Nanobody design against Shewanella CheY

The surface this nanobody covers on its target, the chemotaxis protein CheY from Shewanella, is a patch of loops and neighbouring helices where exposed aromatic rings lie beside polar and charged side chains. All structures and outcomes here are computed, and none has been tested in the laboratory.

Target sequence: MRILIADDDKVSRNINRDILSLSGSVDAVVNGAEAVQIFKTALHENDPYELICLDISMPFFDGMYALEEIRSLERAKMISPEKSVKIVMVTSSSDRRDILNVRGKCNGYLLKPLSTGSMEKLLNRFKELKH

Starting nanobody: QVQLQESGGGLVQAGGSLRLSCAASGRTSDILAMGWFRQAPGKEREFVAAINWSLDGTNYADSVKGRFTISRDNAKNTVYLQMNSLKPEDTAVYYCAADVIYANGEVPTYWGQGTQVTVSS

Predicted starting complex, target first:
């Protein structure tokens, strides 16, 4: 599994990298604009990411920016919803308004700090989704 | 370290235009993005616009889309905010900000001192 993390906080980014490295190869970037760029590059190389974990709260180019741009890129390439990358929004906030705004565009939501337990539960859910 | 200096603020009539500049100095080779935030009296600081420093990409708050344009001149280490069709609700202190990446993986944000923009009716 090829996994991408976007998080501007060094400590959170390192913890999430360690947890997710149990499930695949992990690349980490520090903002939403880098996340979009590396996602594009992976698509162009025919080695796409299967999971992207986006911190919502990043300055300038946040997780919402990255989510919107990635889904727009998938639509432009005519990628079907069942073949789209799994995107999980990760945040230190329980702001329900922001969570409601992302539900139609992302595949899951987790509160920081991530745990192996919460991540395993989410990944098992994705494995139950066939094809 | 990075130092940021804003200029171009002032008083302008509603419907008018103003151009802000922010010059970066110091270790500018490690800048990832630059942008603008603003703070009106009695309100929290809010995001306005941002531009990637070496990649393509701009981001705007919904309240300024279509009216404000962010641009950069990397040779001068300067970002610009062109503000058109100004409204009284655009009145605020405008802060330049920059994200910088360090070799240890930290990404601190640096802030300017702010420049006042006042839009009169």
């Amino acid at each position: 599994m090829r996994i991408l993390i976007a998080d501007d906080d060094k400590v959170s980014r390192n913890i999430n990298r360690d947890i997710l490295s149990l499930s695949g190869s992990v690349d980490a970037v520090v903002n939403g604009a880098e996340a979009v760029q590396i996602f594009k590059t992976a698509l162009h190389e025919n080695d796409p990411y299967e999971l992207i974990c986006l911190d919502i709260s990043m300055p300038f180019f946040d997780g919402m920016y990255a989510l919107e741009e990635i889904r727009s890129l998938e639509r432009a390439k005519m990628i079907s919803p069942e073949k789209s990358v799994k995107i999980v929004m990760v945040t230190s906030s329980s702001d329900r308004r922001d969570i409601l705004n992302v539900r139609g565009k992302c595949n899951g939501y987790l509160l920081k700090p991530l745990s192996t337990g919460s991540m395993e539960k989410l990944l098992n859910r994705f494995k139950e989704l066939k094809h | 370290q990075v130092q940021l200096q804003e200029s171009g603020g002032g008083l302008v009539q509603a419907g008018g235009s103003l151009r802000l500049s922010c010059a970066a100095s110091g270790r500018t080779s490690d800048i990832l993005a630059m942008g603008w935030f603003r703070q009106a009296p009695g309100k929290e600081r809010e995001f306005v616009a941002a531009i990637n420093w070496s990649l393509d990409g701009t981001n705007y708050a919904d309240s300024v889309k279509g009216r404000f344009t962010i641009s950069r001149d990397n040779a001068k280490n300067t970002v610009y905010l062109q503000m058109n069709s100004l409204k009284p609700e655009d009145t605020a202190v405008y802060y330049c900000a920059a994200d910088v990446i360090y070799a240890n993986g930290e990404v601190p944000t640096y802030w300017g001192q702010g420049t006042q923009v006042t839009v009169s009716s």

Residues are numbered sequentially along each chain, without an antibody numbering scheme. In the starting model, the binder's framework and all three CDR loops gather around target Phe60, while CDR2 also meets Phe61, Tyr65 and Gln37, and CDR3 reaches Lys10, Arg13 and Val30. Every change is in the binder, and each variant is compared with the parent sequence, the best design up to that point.

1. Changing alanine 50 to glycine and glycine 105 to valine gives a much poorer predicted binder. In the parent, Ala50 in CDR2 rests against target Phe60 and Phe61, and Gly105 in CDR3 forms a backbone hydrogen bond with target Arg13. The variant has no reliable placement on CheY. Removing a methyl group beside the rings could be responsible, as could restricting a flexible backbone.

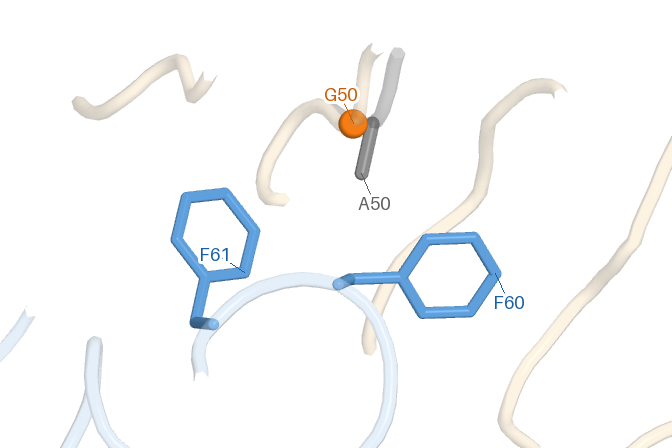
Alanine 50 to glycine beside target Phe60 and Phe61, with the old side chain gray, the new one orange and target residues blue. These views use one predicted model apiece and draw its polar contacts as dashes; only those that persist from model to model count as bonds in the text.

2. Threonine 58 to glycine with glycine 105 to leucine is expected to reduce affinity sharply. Thr58 in CDR2 only grazes target Phe61 and Tyr65, so it has little direct contact to lose, yet the binding mode becomes uncertain. Suspicion falls on the repeated replacement of Gly105, although a glycine at 58 might also loosen CDR2.

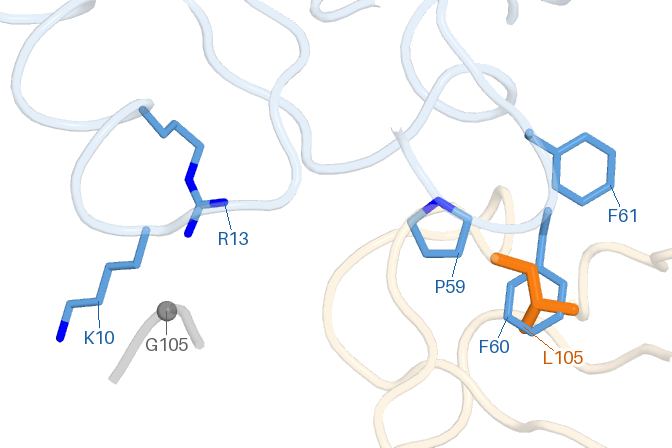
Glycine 105 to leucine, overlaid on the parent's pose, with target Lys10, Arg13, Pro59, Phe60 and Phe61.

3. With glycine 35 to tyrosine and alanine 97 to tryptophan, the variant is a poorer predicted binder. Gly35 in CDR1 lightly touches target Phe60, and Ala97 in CDR3 lies against it. With two large rings in their place, the model finds no dependable arrangement. These small residues probably leave the room that Phe60 occupies.

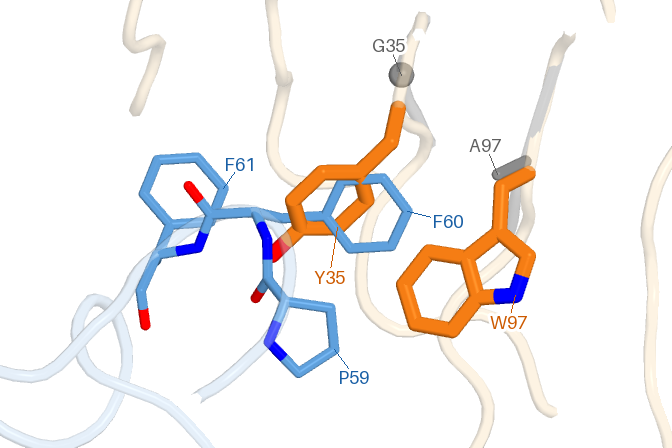
Glycine 35 to tyrosine and alanine 97 to tryptophan, overlaid on the parent's pose, with target Pro59, Phe60 and Phe61.

4. Glycine 57 to valine and glutamate 106 to aspartate are together expected to enhance affinity greatly. Gly57 in CDR2 only brushes target Phe61 and Tyr65, whereas valine sets a hydrophobic side chain against Phe61. In CDR3, Glu106 scarcely reaches target Lys10, but the shorter aspartate forms a salt bridge with it. Binder Asn52 and Leu55 also gain contact with target Ala33. Either change could account for the gain, and both enter the parent sequence.

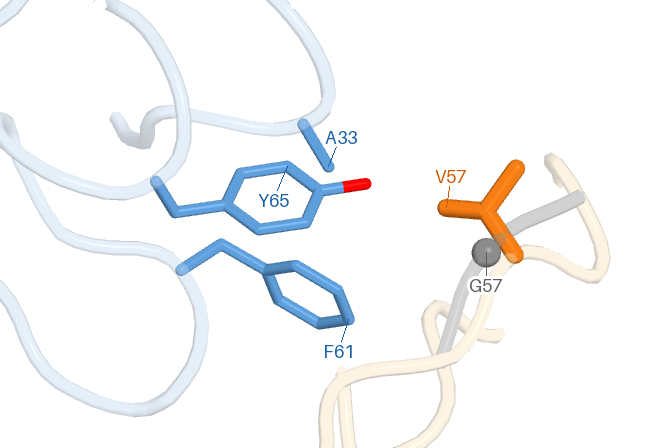
Glycine 57 to valine, with target Ala33, Phe61 and Tyr65.

5. Asparagine 104 to glutamate plus valine 107 to alanine, both in CDR3, makes a poorer predicted binder. Position 104 keeps its backbone hydrogen bond to target Lys10, and the new charge adds no salt bridge. Val107 lies against target Val30, while alanine merely skims target Asp8. Binder Asp99 also loses a contact with target Pro59. The missing valine-to-valine packing is a plausible cause.

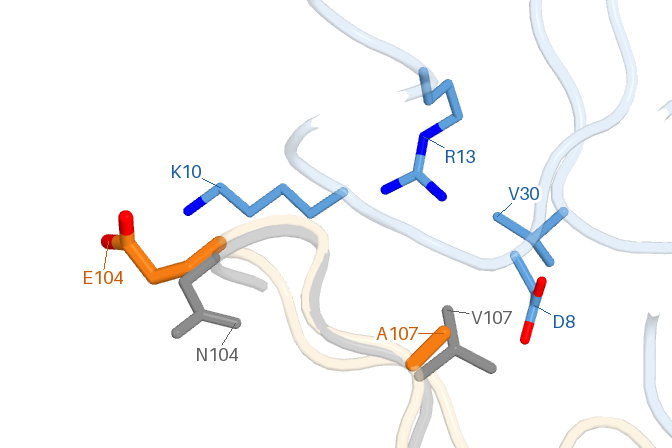
Asparagine 104 to glutamate and valine 107 to alanine, with target Asp8, Lys10, Arg13 and Val30.

6. Leucine 55 to aspartate and asparagine 59 to serine, both in CDR2, are expected to reduce affinity substantially. Leu55 covers target Ala33 and Gln37. Asn59 hydrogen-bonds to the backbone of target Phe60 and lies against Phe61 and Tyr65. The variant cannot be placed with confidence. Aspartate is costly to bury, and serine may be too short to do the asparagine's job.

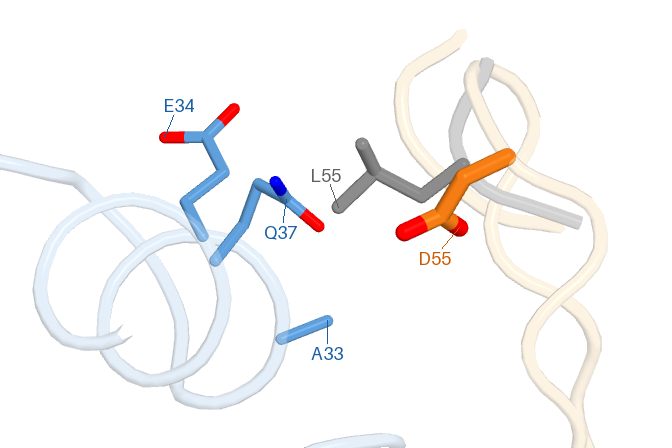
Leucine 55 to aspartate, overlaid on the parent's pose, with target Ala33, Glu34 and Gln37.

7. Combining methionine 34 to phenylalanine with asparagine 52 to aspartate yields a far poorer predicted binder. Met34 in CDR1 has marginal contact with target Phe60, and phenylalanine has no consistent partner. Asn52 in CDR2 nestles against target Ala33 and Phe61, but the binder shifts, leaving Asp52 faintly touching target Tyr109. A charge may be unwelcome in that nonpolar spot, or the new ring may disturb the nanobody's core.

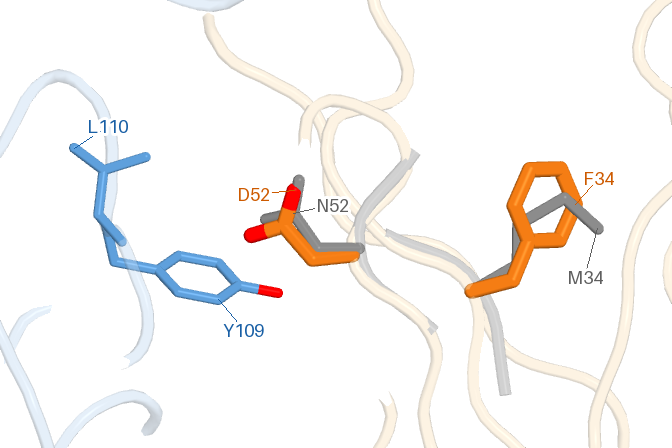
Methionine 34 to phenylalanine and asparagine 52 to aspartate, with the parent overlaid on the new pose near target Tyr109 and Leu110.

8. Leucine 55 to phenylalanine with glycine 105 to tryptophan is expected to reduce affinity by a wide margin. No trustworthy complex emerges to show what becomes of Leu55's contacts with target Ala33 and Gln37, or Gly105's bond to target Arg13. Phenylalanine preserves hydrophobic character but changes shape, and tryptophan adds great bulk where there was no side chain.

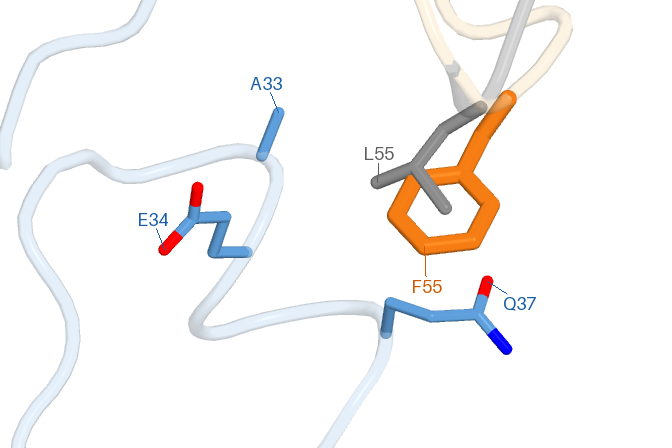
Leucine 55 to phenylalanine, with target Ala33, Glu34 and Gln37.

9. The variant with leucine 32 to methionine and glycine 105 to asparagine is a much poorer predicted binder. Leu32 in CDR1 lightly touches target Val30, Asn31 and Glu34, and methionine only Val30. Asn105 loses the bond to target Arg13 and just grazes Asp8 and Pro59. Binder Ala97, Ile101 and Asn104 lose their respective holds on target Phe60, Val30 and Lys10, while binder Asp106 gains target Ser57 and binder Pro108 gains Phe60. This rearrangement suggests that Gly105 helps shape CDR3.

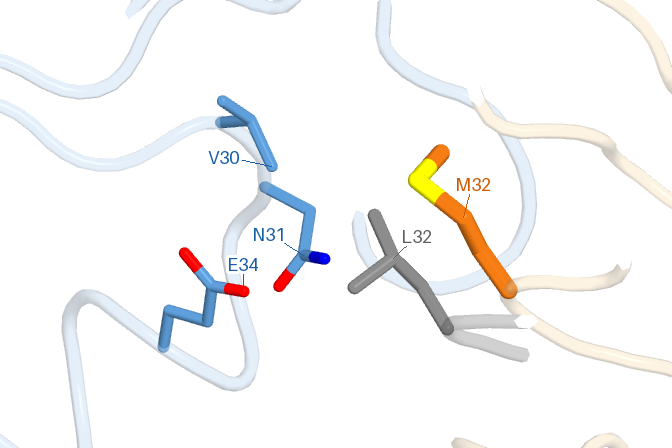
Leucine 32 to methionine, with target Val30, Asn31 and Glu34.

10. Asparagine 104 to proline and glycine 105 to serine are expected to reduce affinity severely. The parent residues bond through their backbones to target Lys10 and Arg13, and the variant has no well-defined position on the target. Proline lacks an amide hydrogen, and even serine restricts backbone angles open to glycine, so either may distort the loop.

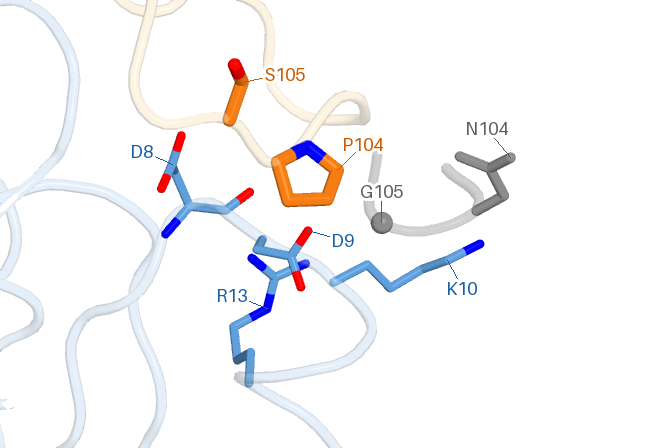
Asparagine 104 to proline and glycine 105 to serine, overlaid on the parent's pose, with target Asp8, Asp9, Lys10 and Arg13.

11. Leucine 32 to isoleucine with alanine 33 to isoleucine, both in CDR1, produces a better predicted binder. Position 32 stays peripheral, brushing target Val30 and Asn31 but no longer Glu34. Ile33 keeps the alanine's contacts with target Phe60 and Phe61 and extends to Asn31, although binder Asp99 loses target Pro59. Fuller packing at 33 is the likelier explanation, but it is not tested alone. Both changes carry forward.

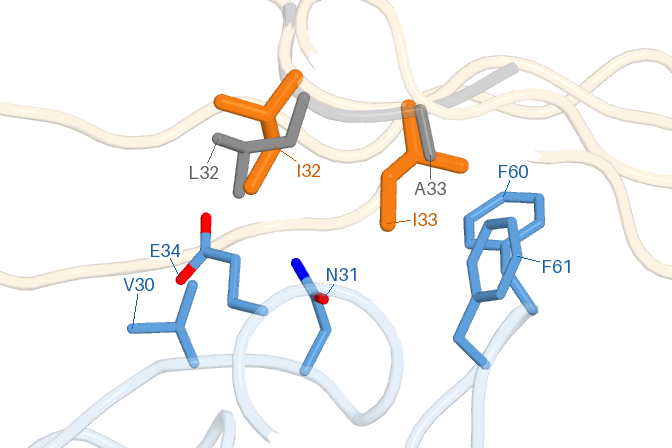
Leucine 32 and alanine 33 to isoleucine, with target Val30, Asn31, Glu34, Phe60 and Phe61.

12. Glycine 35 to tyrosine, now with isoleucine 101 to leucine, gives a far poorer predicted binder. In the parent, Gly35 borders target Phe60 and Ile101 in CDR3 leans on target Val30, while the variant's placement is unresolved. Leucine is a conservative substitution, and Tyr35 also appears in variant 3, so crowding of Phe60 seems the more probable cause.

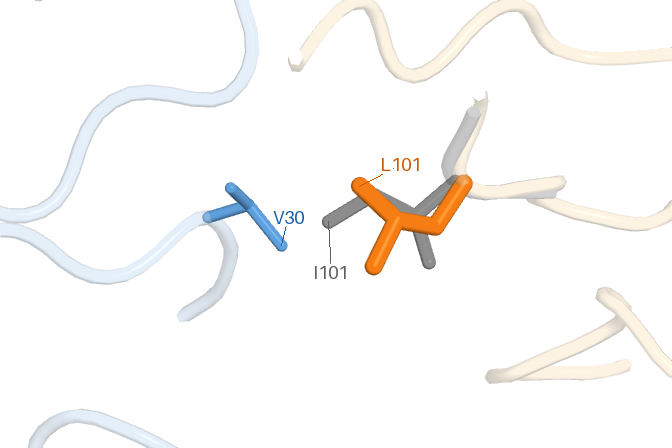
Isoleucine 101 to leucine, overlaid on the parent's pose, with target Val30.

13. Valine 57 to isoleucine and aspartate 99 to glycine are expected to reduce affinity considerably. Ile57 retains target Phe61 and adds target Ala33, and binder Thr109 gains contact with target Phe60. However, Asp99 in CDR3 sits against Phe60, which glycine hardly reaches. Losing that side chain may open the pocket or slacken the loop, outweighing the added contacts.

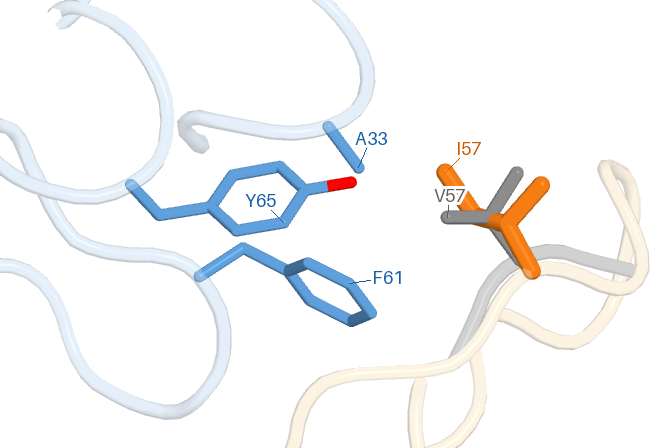
Valine 57 to isoleucine, with target Ala33, Phe61 and Tyr65.

14. Tryptophan 53 to leucine together with isoleucine 101 to arginine makes a better predicted binder. Neither residue at 53, in CDR2, has a lasting target contact. Position 101 exchanges packing on target Val30 for a salt bridge with target Glu34, and binder Thr109 gains target Phe60. Pairing with the acidic helix residue plausibly drives the gain, though Leu53 could help indirectly. Both changes join the parent sequence.

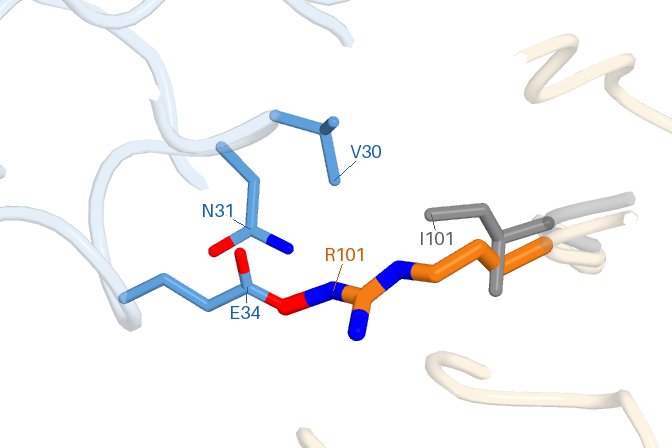
Isoleucine 101 to arginine, with target Val30, Asn31 and Glu34.

15. Alanine 50 to isoleucine with aspartate 99 to valine is expected to reduce affinity heavily. Both parent residues line the space around target Phe60, with Ala50 also touching Phe61, and the variant yields no convincing complex. Branched side chains may fit this space badly, however well their hydrophobicity suits an aromatic ring.

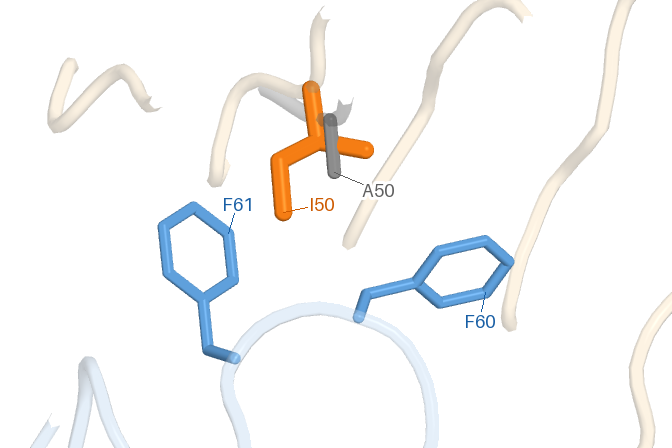
Alanine 50 to isoleucine, with target Phe60 and Phe61.

The best design overall is variant 14, a far better predicted binder than the start, with a confidently modelled interface. It carries Ile32, Ile33, Leu53, Val57, Arg101 and Asp106.

Final nanobody: QVQLQESGGGLVQAGGSLRLSCAASGRTSDIIIMGWFRQAPGKEREFVAAINLSLDVTNYADSVKGRFTISRDNAKNTVYLQMNSLKPEDTAVYYCAADVRYANGDVPTYWGQGTQVTVSS

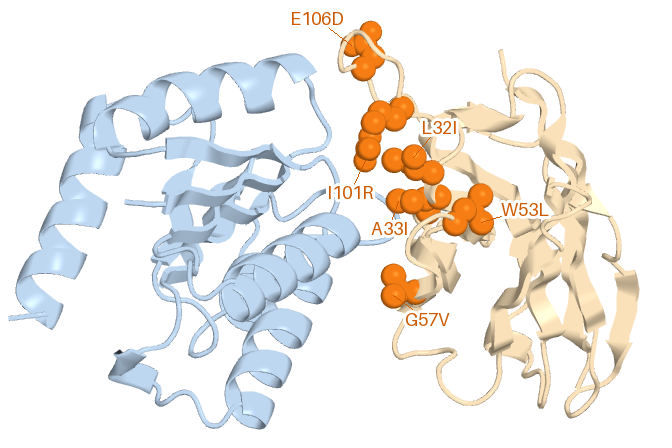
The whole final complex, with the target pale blue, the binder pale orange and side chains that differ from the start as orange spheres.

The predictions favor a close-fitting pocket for target Phe60, built from binder framework Phe37 and Phe47 with Ile33, Ala50, Ala97, Asp99 and Thr109, and with glycine kept at 35. Target Phe61 suits modest hydrophobic side chains at binder 33, 50 and 57, alongside neutral Asn52 and Asn59, the latter bonding to the Phe60 backbone. Around the rim, the models favor binder Leu55 over target Ala33, Glu34 and Gln37, binder Val107 against target Val30, and a positive side chain at 101 facing Glu34. Binder Asp106 is retained, though its salt bridge to Lys10 is not among the final contacts. Target Lys10 and Arg13 are held by the backbone of binder Asn104 and Gly105.

Because changes come in pairs, individual preferences remain inferences. With that caution, the predictions argue against replacing Gly105, putting large rings at 35 or 97, placing negative charge at 52 or 55, and making Ala50 or Asp99 either glycine or a branched residue.